# Tuning an antibody against a MarR family regulator

The surface this antibody covers is made of helices, a short stretch of strand and a connecting loop, with charged and hydrophobic side chains lying close together. It belongs to a MarR family DNA-binding transcriptional regulator from Eubacteriales.

Target sequence: MEEETLGLIIRRISHAAKKETDNNLKRLNLTMSQGLVLEYLNNTPDEELTQRAIEQHFNLQHPTVSGILKRLEKNGFITTSVNQADRRVKNIYLTDKARAVELIARQDKKQMEETYVKGLTAQEIETLRGLLKKVLNNMTGE

Starting antibody variable domains: VH: EVKLVESEGGLVQPGSSMKFSCTASGFPFDKYHMAWVRQVPGKGLEWVANIFASGSRTDYLDSLKSRFIISRDNAKNILYLQMSSLKSEDTATYYCARSRNSWYPAYWGQGTTLTVSS VL: DIVMTQSQKFMSTSVGDRVSVTCKASQNIDDFVAWYQQKPGQSPKALIYSASRRLSGVPDRFTGSGSGTDFTLTINNVQSEDLAYFCQQDYDYKYTFGGGTKLEIK

Here is the predicted structure of the unmutated complex.
């Protein structure tokens, strides 16, 4: 029998997962960059949702983030308004469309997780999780 | 300043109907997902219902789905909870709550108490 | 439905102690957990979102950790007003809460 290295298996799993993520985003009419910004906005609380926060979080330049936000707004995922107390600040609000898309994305992630563990027992899943965490720690120095 | 003020509670008999309102101020109400959460004496917190910012989607605790209706009036900045066929187990303090961009309720009213007793 | 279980209903502690409140989800919910504090006669106050991120204005003595099914709120330097803590999942728009853990300050 031909044995694949662990590195090759991990790379193939990662590529398959990325392919599925890309297909899911395409179905939702989102690019990867738009999807990442929208996910950030959906999962970050409160009154700190500004363009500058996005620039800092993603280490992106102002024109790049402006373009992403304009596209998200044009496609109905966000609205923006100028902060009345500080006109240098633009407040970002998620629309109902954006929240509905987040629900779909969470279901897609759940489906992917179920696919990973199909045919495994609860004990096998726990063992696999433990082993994968050890490998991750070896690669990250944790 | 964010304020959420629930309408007055009361004592009602089983089988009765009641409607709570929650008046919102200090934020653009039509941009925010809203929820009702109740606290049953001695049992803790129980999510009741939520509603999207435009009112386009509502979701309910499955056991309450047939008897409770969440709604909103974005012109008046009011959230509603219509409750029918009330039972003694509906006795609780009901909180109006605001979510922002995620679904957890970050801001809560002071609560209003419903007692369902014969 | 997703069930959130807080197995310890009560925990005895003293001012200045470090305590850990645990919460277990009935399924993998990634890091979609929020933690709340409730003082007697008051509405709940959100402390932590996304399992480990503090809301603005929350003291750094509150630390959240965990992912998947097992979550922990660690409270350093317990104070006399630290009374009840709830976990809550926000994985599916249904906001299911844990049963709560009360600190009994001796």
């Amino acid at each position: 029998m031909e044995e694949e290295t662990l590195g090759l298996i991990i790379r193939r799993i990662s590529h398959a997962a990325k392919k599925e993520t890309d297909n899911n985003l395409k179905r939702l009419n989102l690019t990867m960059s738009q999807g990442l910004v929208l996910e950030y906005l959906n999962n970050t609380p409160d009154e700190e949702l500004t363009q500058r926060a996005i620039e800092q979080h993603f280490n992106l330049q102002h024109p790049t983030v402006s373009g992403i936000l304009k596209r998200l707004e044009k496609n109905g995922f966000i609205t923006t308004s100028v902060n009345q107390a500080d006109r240098r600040v633009k407040n970002i609000y998620l629309t109902d469309k954006a929240r509905a898309v987040e629900l779909i994305a969470r279901q897609d992630k759940k489906q992917m997780e179920e696919t990973y563990v199909k045919g495994l027992t609860a004990q096998e899943i726990e063992t696999l999780r433990g082993l994968l965490k050890k490998v991750l720690n070896n690669m990250t120095g944790e | 300043e964010v304020k959420l003020v629930e309408s007055e509670g009361g004592l009602v008999q089983p089988g009765s109907s009641m409607k709570f309102s929650c008046t919102a101020s200090g934020f653009p109400f039509d941009k925010y997902h809203m929820a009702w959460v109740r606290q049953v004496p001695g049992k803790g917190l129980e999510w009741v219902a939520n509603i999207f910012a435009s009112g386009s989607r509502t979701d309910y605790l499955d056991s309450l789905k047939s008897r409770f209706i969440i709604s909103r009036d974005n012109a008046k900045n009011i959230l509603y909870l219509q409750m029918s066929s009330l039972k003694s187990e509906d006795t609780a303090t009901y909180y109006c709550a605001r979510s922002r961009n995620s679904w957890y309720p970050a801001y809560w009213g002071q609560g209003t108490t419903l007692t369902v007793s014969s | 439905d997703i069930v959130m279980t807080q197995s310890q209903k009560f925990m005895s502690t003293s001012v200045g102690d470090r305590v850990s409140v645990t919460c277990k989800a009935s399924q993998n919910i990634d890091d979609f957990v929020a933690w709340y504090q409730q003082k007697p006669g008051q509405s709940p106050k959100a402390l932590i979102y996304s399992a480990s991120r503090r809301l603005s204005g929350v003291p750094d003595r509150f630390t959240g950790s965990g992912s998947g099914t097992d979550f922990t709120l660690t409270i350093n330097n317990v104070q006399s007003e630290d009374l009840a803590y709830f976990c809550q999942q926000d994985y599916d728009y249904k906001y299911t809460f844990g049963g709560g853990t009360k600190l009994e300050i001796k």

Every structure and every effect on binding described here comes from computation, not experiment. Residues are numbered sequentially along each chain, without an antibody numbering scheme, and antibody residues are marked heavy-chain or light-chain. Each step makes replacements in the best design so far, called the incumbent.

## Step 1: Heavy-chain K31T+F52D

Is heavy-chain K31T+F52D an upgrade? No, it is predicted to be a large downgrade, and the starting design stays.

In the incumbent, heavy-chain K31 in CDR-H1 rests against target Y93, while heavy-chain F52 in CDR-H2 covers target D96, R99 and A100. The variant cannot be placed reliably, so its contacts are unknown. Trading an aromatic ring for a negative charge beside target D96 is a plausible cause, but neither replacement is tested alone.

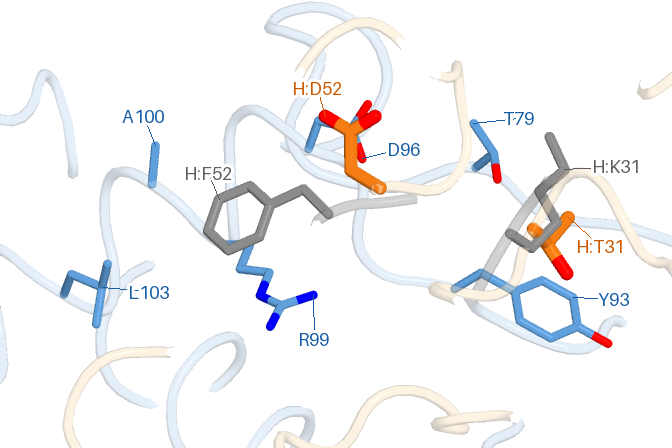
Heavy-chain K31T+F52D near target Y93, D96, R99 and A100, with old side chains gray, new ones orange and target residues blue. Here and below, any dashes link polar atoms that lie close in one sampled model; some don't hold up in repeat predictions, and the text doesn't count them.

## Step 2: Heavy-chain A53S

Does heavy-chain A53S enhance affinity over the incumbent? No, predicted affinity is comparable, and it is not kept.

The backbone of this CDR-H2 residue already hydrogen-bonds to target D96. Serine adds a side-chain bond to the same partner, which may only repay the cost of taking its hydroxyl out of water.

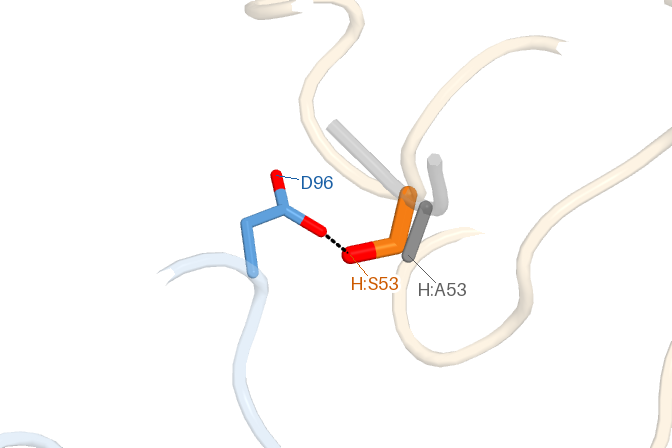
Heavy-chain A53S beside target D96.

## Step 3: Heavy-chain A53V + light-chain Y93F

Does this pair compromise binding? No, it matches the incumbent in the model, and the incumbent stays.

Valine preserves the backbone bond to target D96. In CDR-L3, phenylalanine lies against target L103 as tyrosine does, suggesting that the ring is enough for that contact. Heavy-chain W103 loses its packing against target R106 without an evident net cost.

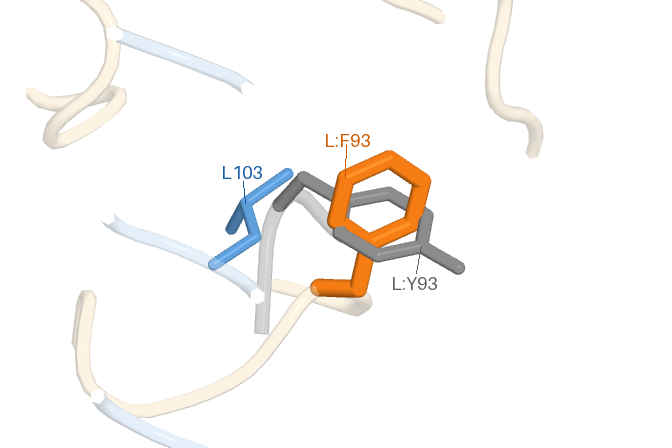
Light-chain Y93F beside target L103.

## Step 4: Heavy-chain Y32L+G55E+Y104V+Y107Q

Does this variant outperform the incumbent? No, they are predicted to bind alike, so nothing carries forward.

All four original residues only graze the target. Heavy-chain L32 settles against target Y93, while the other replacements remain peripheral. New hydrogen bonds reach the backbone of target E47 and I92, but heavy-chain R98 loses its salt bridge to target D46 and heavy-chain S56 its bond to target D96. The gains and losses may cancel.

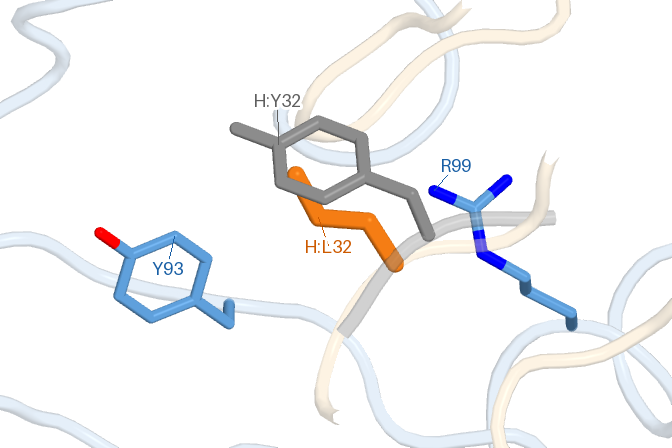
Heavy-chain Y32L near target Y93 and R99.

## Step 5: Heavy-chain F52W

Is heavy-chain F52W a gain-of-affinity replacement? Yes, predicted affinity improves, and this becomes the incumbent.

Tryptophan keeps phenylalanine's contacts with target D96, R99 and A100, and its larger ring system also reaches target L103. Elsewhere, heavy-chain H33 and light-chain Y93 close in on target R99, and heavy-chain W103 meets target N43. Fuller coverage of the helix probably explains the benefit in this setting.

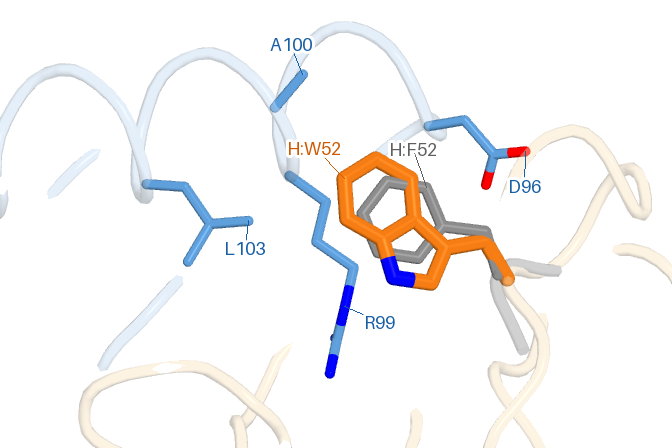
Heavy-chain F52W against target D96, R99, A100 and L103.

## Step 6: Light-chain Y49I+Y95F

Is light-chain Y49I+Y95F an upgrade? No, the prediction is more of a sidegrade, and both tyrosines stay.

At framework position 49, isoleucine takes over the contact with target P45, so an aromatic ring seems optional. Light-chain F95 gives up a faint touch on target R99. Light-chain R53 gains contacts with target N43 and P45, while heavy-chain W103 trades target N42 and N43 for R99.

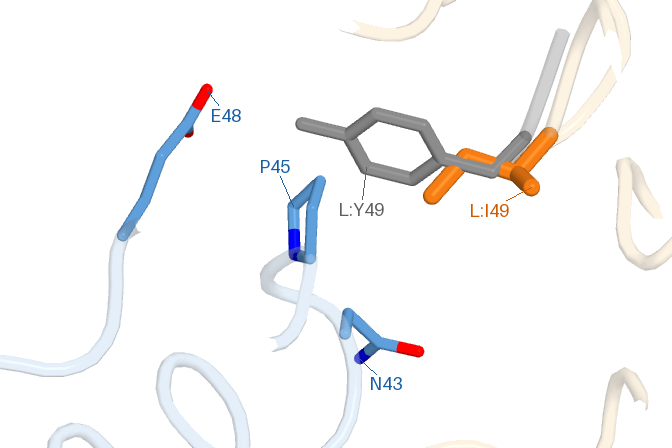
Light-chain Y49I near target N43, P45 and E48.

## Step 7: Heavy-chain R100Y+S102L + light-chain D31N+F32Y

Does this variant show enhanced affinity? Yes, computed affinity is enhanced, and all four replacements enter the incumbent.

In CDR-H3, heavy-chain R100 bonds to the backbone of target D46 and I92, whereas tyrosine lies along target P45, D46 and E47. Heavy-chain L102 rests on target N43, where serine offers only glancing contacts nearby, and heavy-chain Y32 gains a hydrogen bond to target D46.

In CDR-L1, position 31 still has no steady partner, and the ring at 32 stays against target R106. A better fit around target P45 and D46 is a reasonable inference, though the credit belongs to the group.

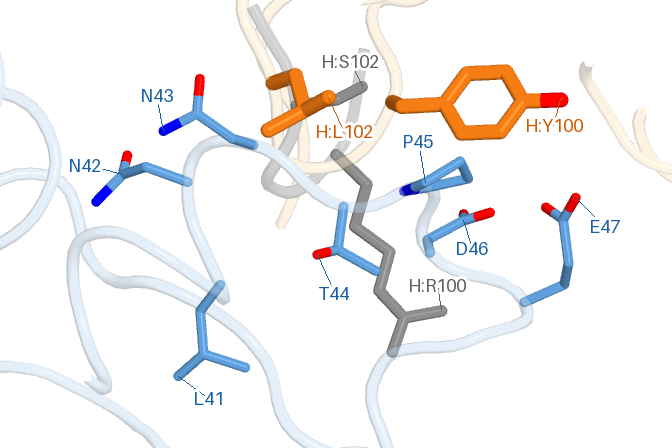
Heavy-chain R100Y+S102L along target L41 through E47.

## Step 8: Heavy-chain H33G+W52F+Y100F+L102S

Does this combination compromise binding? No, it is predicted to match the incumbent, which stays.

Glycine removes histidine's hydrogen bond and packing with target R99, and heavy-chain F52 touches target R99 instead of L103. Heavy-chain F100 and S102 merely brush the target. Heavy-chain W103 gains packing and a hydrogen bond at target N42, which may compensate, but the contacts do not fully explain why so many losses are tolerated.

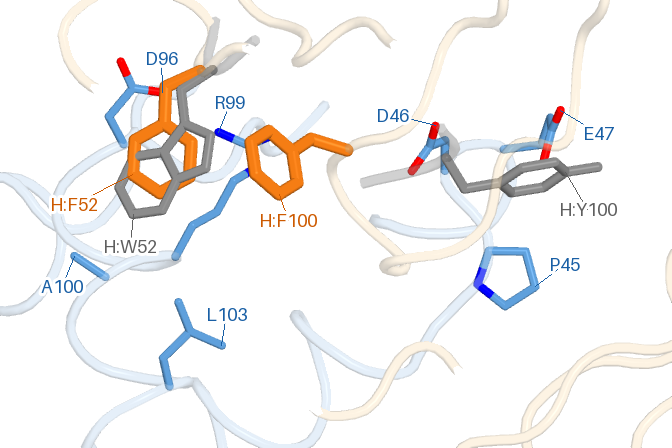
Heavy-chain W52F+Y100F with target P45, D46, E47, D96, R99, A100 and L103.

## Step 9: Heavy-chain S54Q

Does heavy-chain S54Q outperform the incumbent? No, their modelled binding is alike, and serine remains.

Glutamine keeps the backbone bond to target D96 but exchanges serine's side-chain bond for packing. That particular hydroxyl therefore appears replaceable.

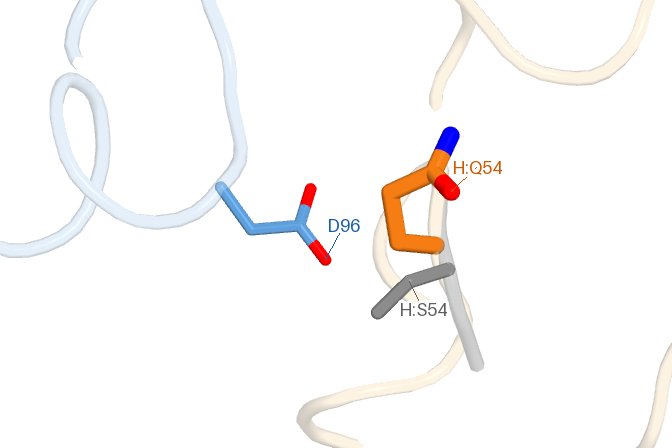
Heavy-chain S54Q beside target D96.

## Step 10: Heavy-chain Y100F

Is heavy-chain Y100F a gain-of-affinity replacement? No, predicted affinity is essentially unchanged, and tyrosine stays.

Phenylalanine still lies against target D46 and E47, although it loses P45, and heavy-chain W103 slips away from target R106. The tyrosine hydroxyl seems to contribute little here.

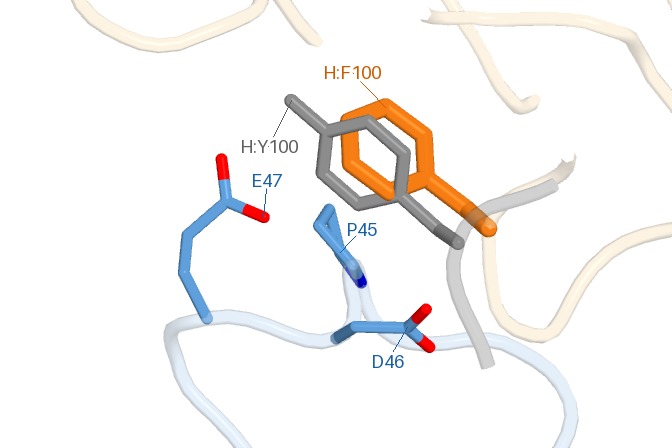
Heavy-chain Y100F near target P45, D46 and E47.

## Step 11: Heavy-chain Y32R+S54D + light-chain Y49W+Y91S

Is this set an upgrade? No, it is a predicted downgrade and is dropped.

Heavy-chain R32 turns a hydrogen bond with target D46 into a salt bridge, and light-chain W49 reaches target N43 as well as P45. However, heavy-chain D54 puts a negative charge beside target D96, which loses its bonds to heavy-chain positions 54 and 56. Light-chain S91 also loses the backbone bond to target R106. Charge repulsion is a likely contributor, though it is not isolated.

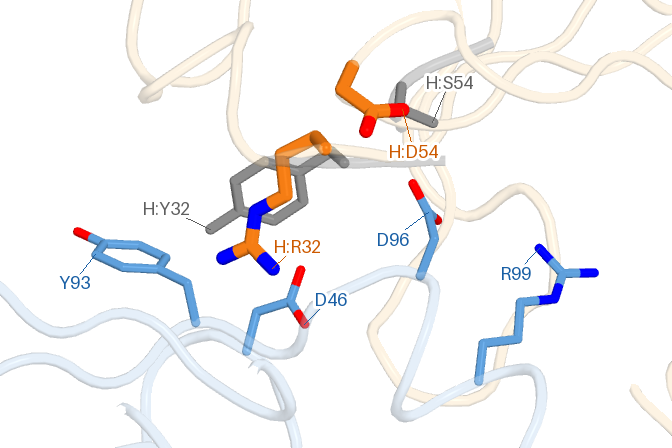
Heavy-chain Y32R+S54D near target D46, Y93, D96 and R99.

## Step 12: Heavy-chain H33W+S54R+N101L+W103Q

Does this variant show enhanced affinity? No, expected affinity is diminished, and the incumbent holds.

Heavy-chain W103 spans target R99, E102, L103 and R106, whereas glutamine hardly reaches the surface. Heavy-chain R54 keeps only the backbone bond to target D96, and heavy-chain W52 loses target L103. Heavy-chain W33 does bond to target D96, and heavy-chain L101 spreads over target T44, P45, D46 and L49, but the lost aromatic packing may outweigh these gains.

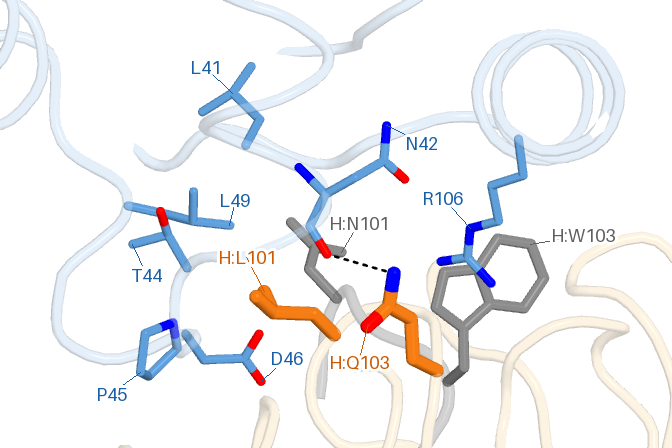
Heavy-chain N101L+W103Q near target N42, T44, P45, D46, L49 and R106.

## Step 13: Heavy-chain L102S

Does heavy-chain L102S compromise binding? No, it matches the incumbent in the prediction, and leucine is retained.

Returning to serine exchanges packing on target N43 for fleeting contacts around it. This suggests that leucine is not needed to sustain the gain from step 7.

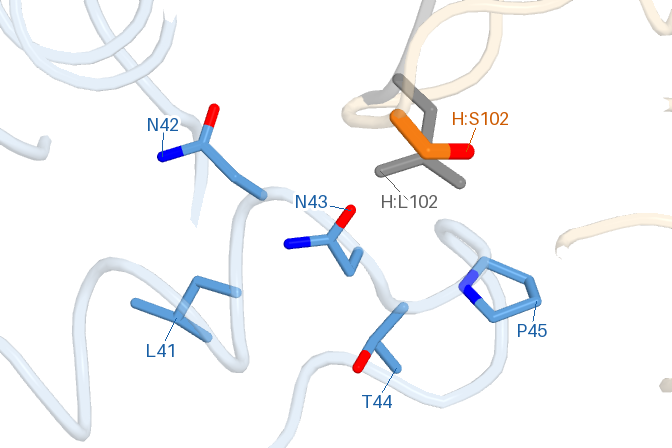
Heavy-chain L102S beside target L41 through P45.

## Step 14: Heavy-chain K31N+Y100N+N101Y + light-chain Y49L

Does this variant outperform the incumbent? No, it is predicted to underperform and is set aside.

Heavy-chain N31 still meets target Y93 but loses a backbone bond to target R99. Heavy-chain Y101 packs more widely, yet also gives up a bond to that arginine. Heavy-chain N100 retains only target D46, light-chain L49 leaves target P45, and heavy-chain Y32 disengages from target D46. Uncovering this patch could explain the decline, although no single replacement can be blamed.

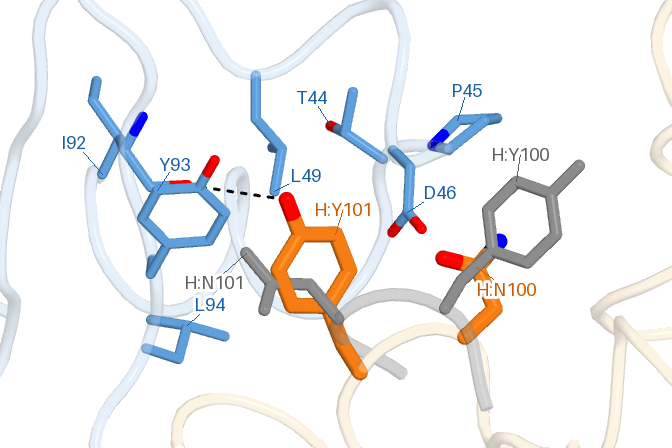
Heavy-chain Y100N+N101Y near target P45, D46, L49, Y93 and L94.

## Step 15: Heavy-chain L102H

Is heavy-chain L102H a gain-of-affinity replacement? No, computed affinity is about the same, and leucine stays.

Histidine leaves target N43, hydrogen-bonds to target N42 and leans on target R99. With serine, leucine and histidine faring alike, this position looks permissive.

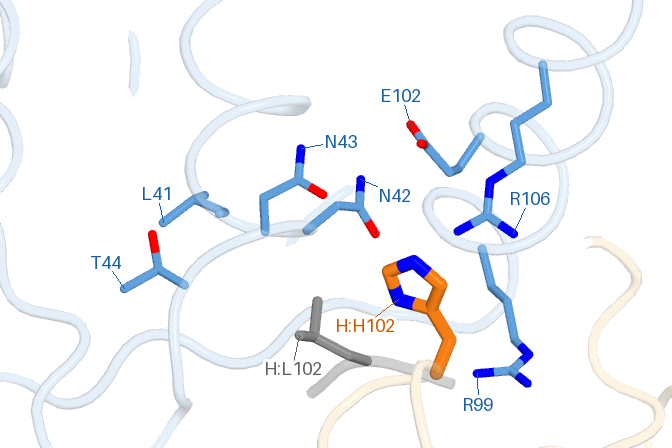
Heavy-chain L102H near target N42, N43 and R99.

## Step 16: Heavy-chain H33P+A53S

Is heavy-chain H33P+A53S an upgrade? Yes, it is a predicted upgrade, and both replacements are kept.

Proline stays against target R99 but cannot supply histidine's hydrogen bond. Serine keeps the backbone bond to target D96 and adds side-chain bonds to both D96 and R99, while heavy-chain W103 loses target L103. Since the serine alone makes little difference in step 2, proline may help by shaping CDR-H1, or the serine may benefit from its changed surroundings.

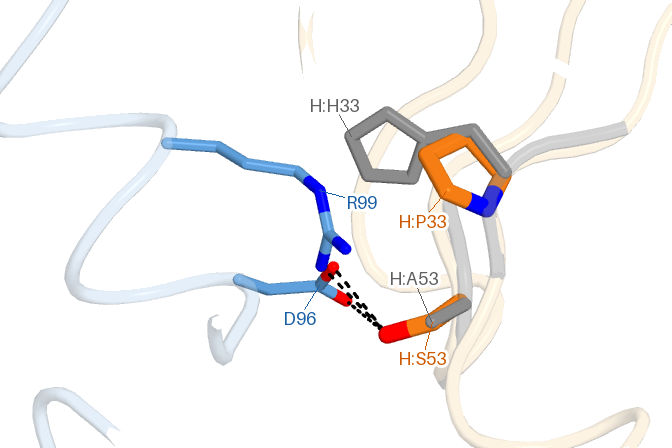
Heavy-chain H33P+A53S beside target D96 and R99.

## What the predictions favor

The design from step 16 is the best overall, with predicted binding far better than the start. It carries heavy-chain H33P+F52W+A53S+R100Y+S102L and light-chain D31N+F32Y.

Final sequence: VH: EVKLVESEGGLVQPGSSMKFSCTASGFPFDKYPMAWVRQVPGKGLEWVANIWSSGSRTDYLDSLKSRFIISRDNAKNILYLQMSSLKSEDTATYYCARSYNLWYPAYWGQGTTLTVSS VL: DIVMTQSQKFMSTSVGDRVSVTCKASQNIDNYVAWYQQKPGQSPKALIYSASRRLSGVPDRFTGSGSGTDFTLTINNVQSEDLAYFCQQDYDYKYTFGGGTKLEIK

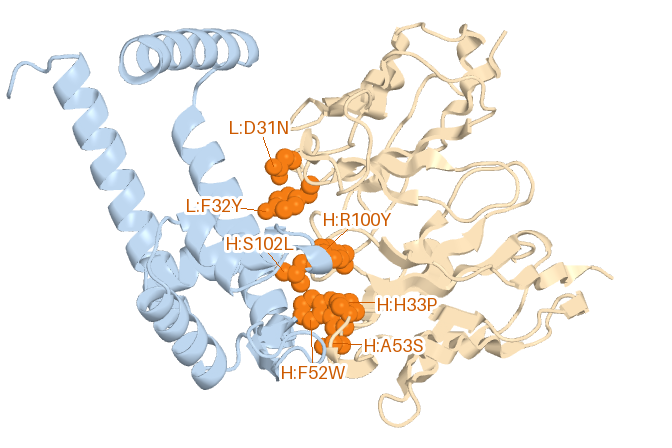
The final complex, with the target pale blue, the antibody pale orange and side chains that differ from the start as orange spheres.

On the helix bearing target D96, R99, A100 and L103, the predictions favor a broad aromatic at heavy-chain 52. Tryptophan there is the only replacement to improve predicted binding by itself, though phenylalanine holds up in one combination. Around it, neutral hydrogen-bond donors at heavy-chain 53, 54 and 56 suit target D96, and heavy-chain P33 with S53 is the favored pairing at target R99.

Around target P45, D46 and E47, they favor a ring at heavy-chain 100, either tyrosine or phenylalanine. Heavy-chain Y32 and R98 supply a hydrogen bond and a salt bridge to target D46, while tyrosine or isoleucine at light-chain 49 covers target P45. Heavy-chain P28, K31 and Y32 surround target Y93, and light-chain Y32 joins the backbone of light-chain D90 and Y91 in holding target R106.

Heavy-chain 102 leaves room for variety, while heavy-chain W103 seems worth keeping even though its partners shift. The warnings all come from combined replacements and so remain tentative: avoid acidic side chains at heavy-chain 52 or 54, next to target D96, and avoid exchanging the rings at heavy-chain 100 or 103 for smaller polar side chains.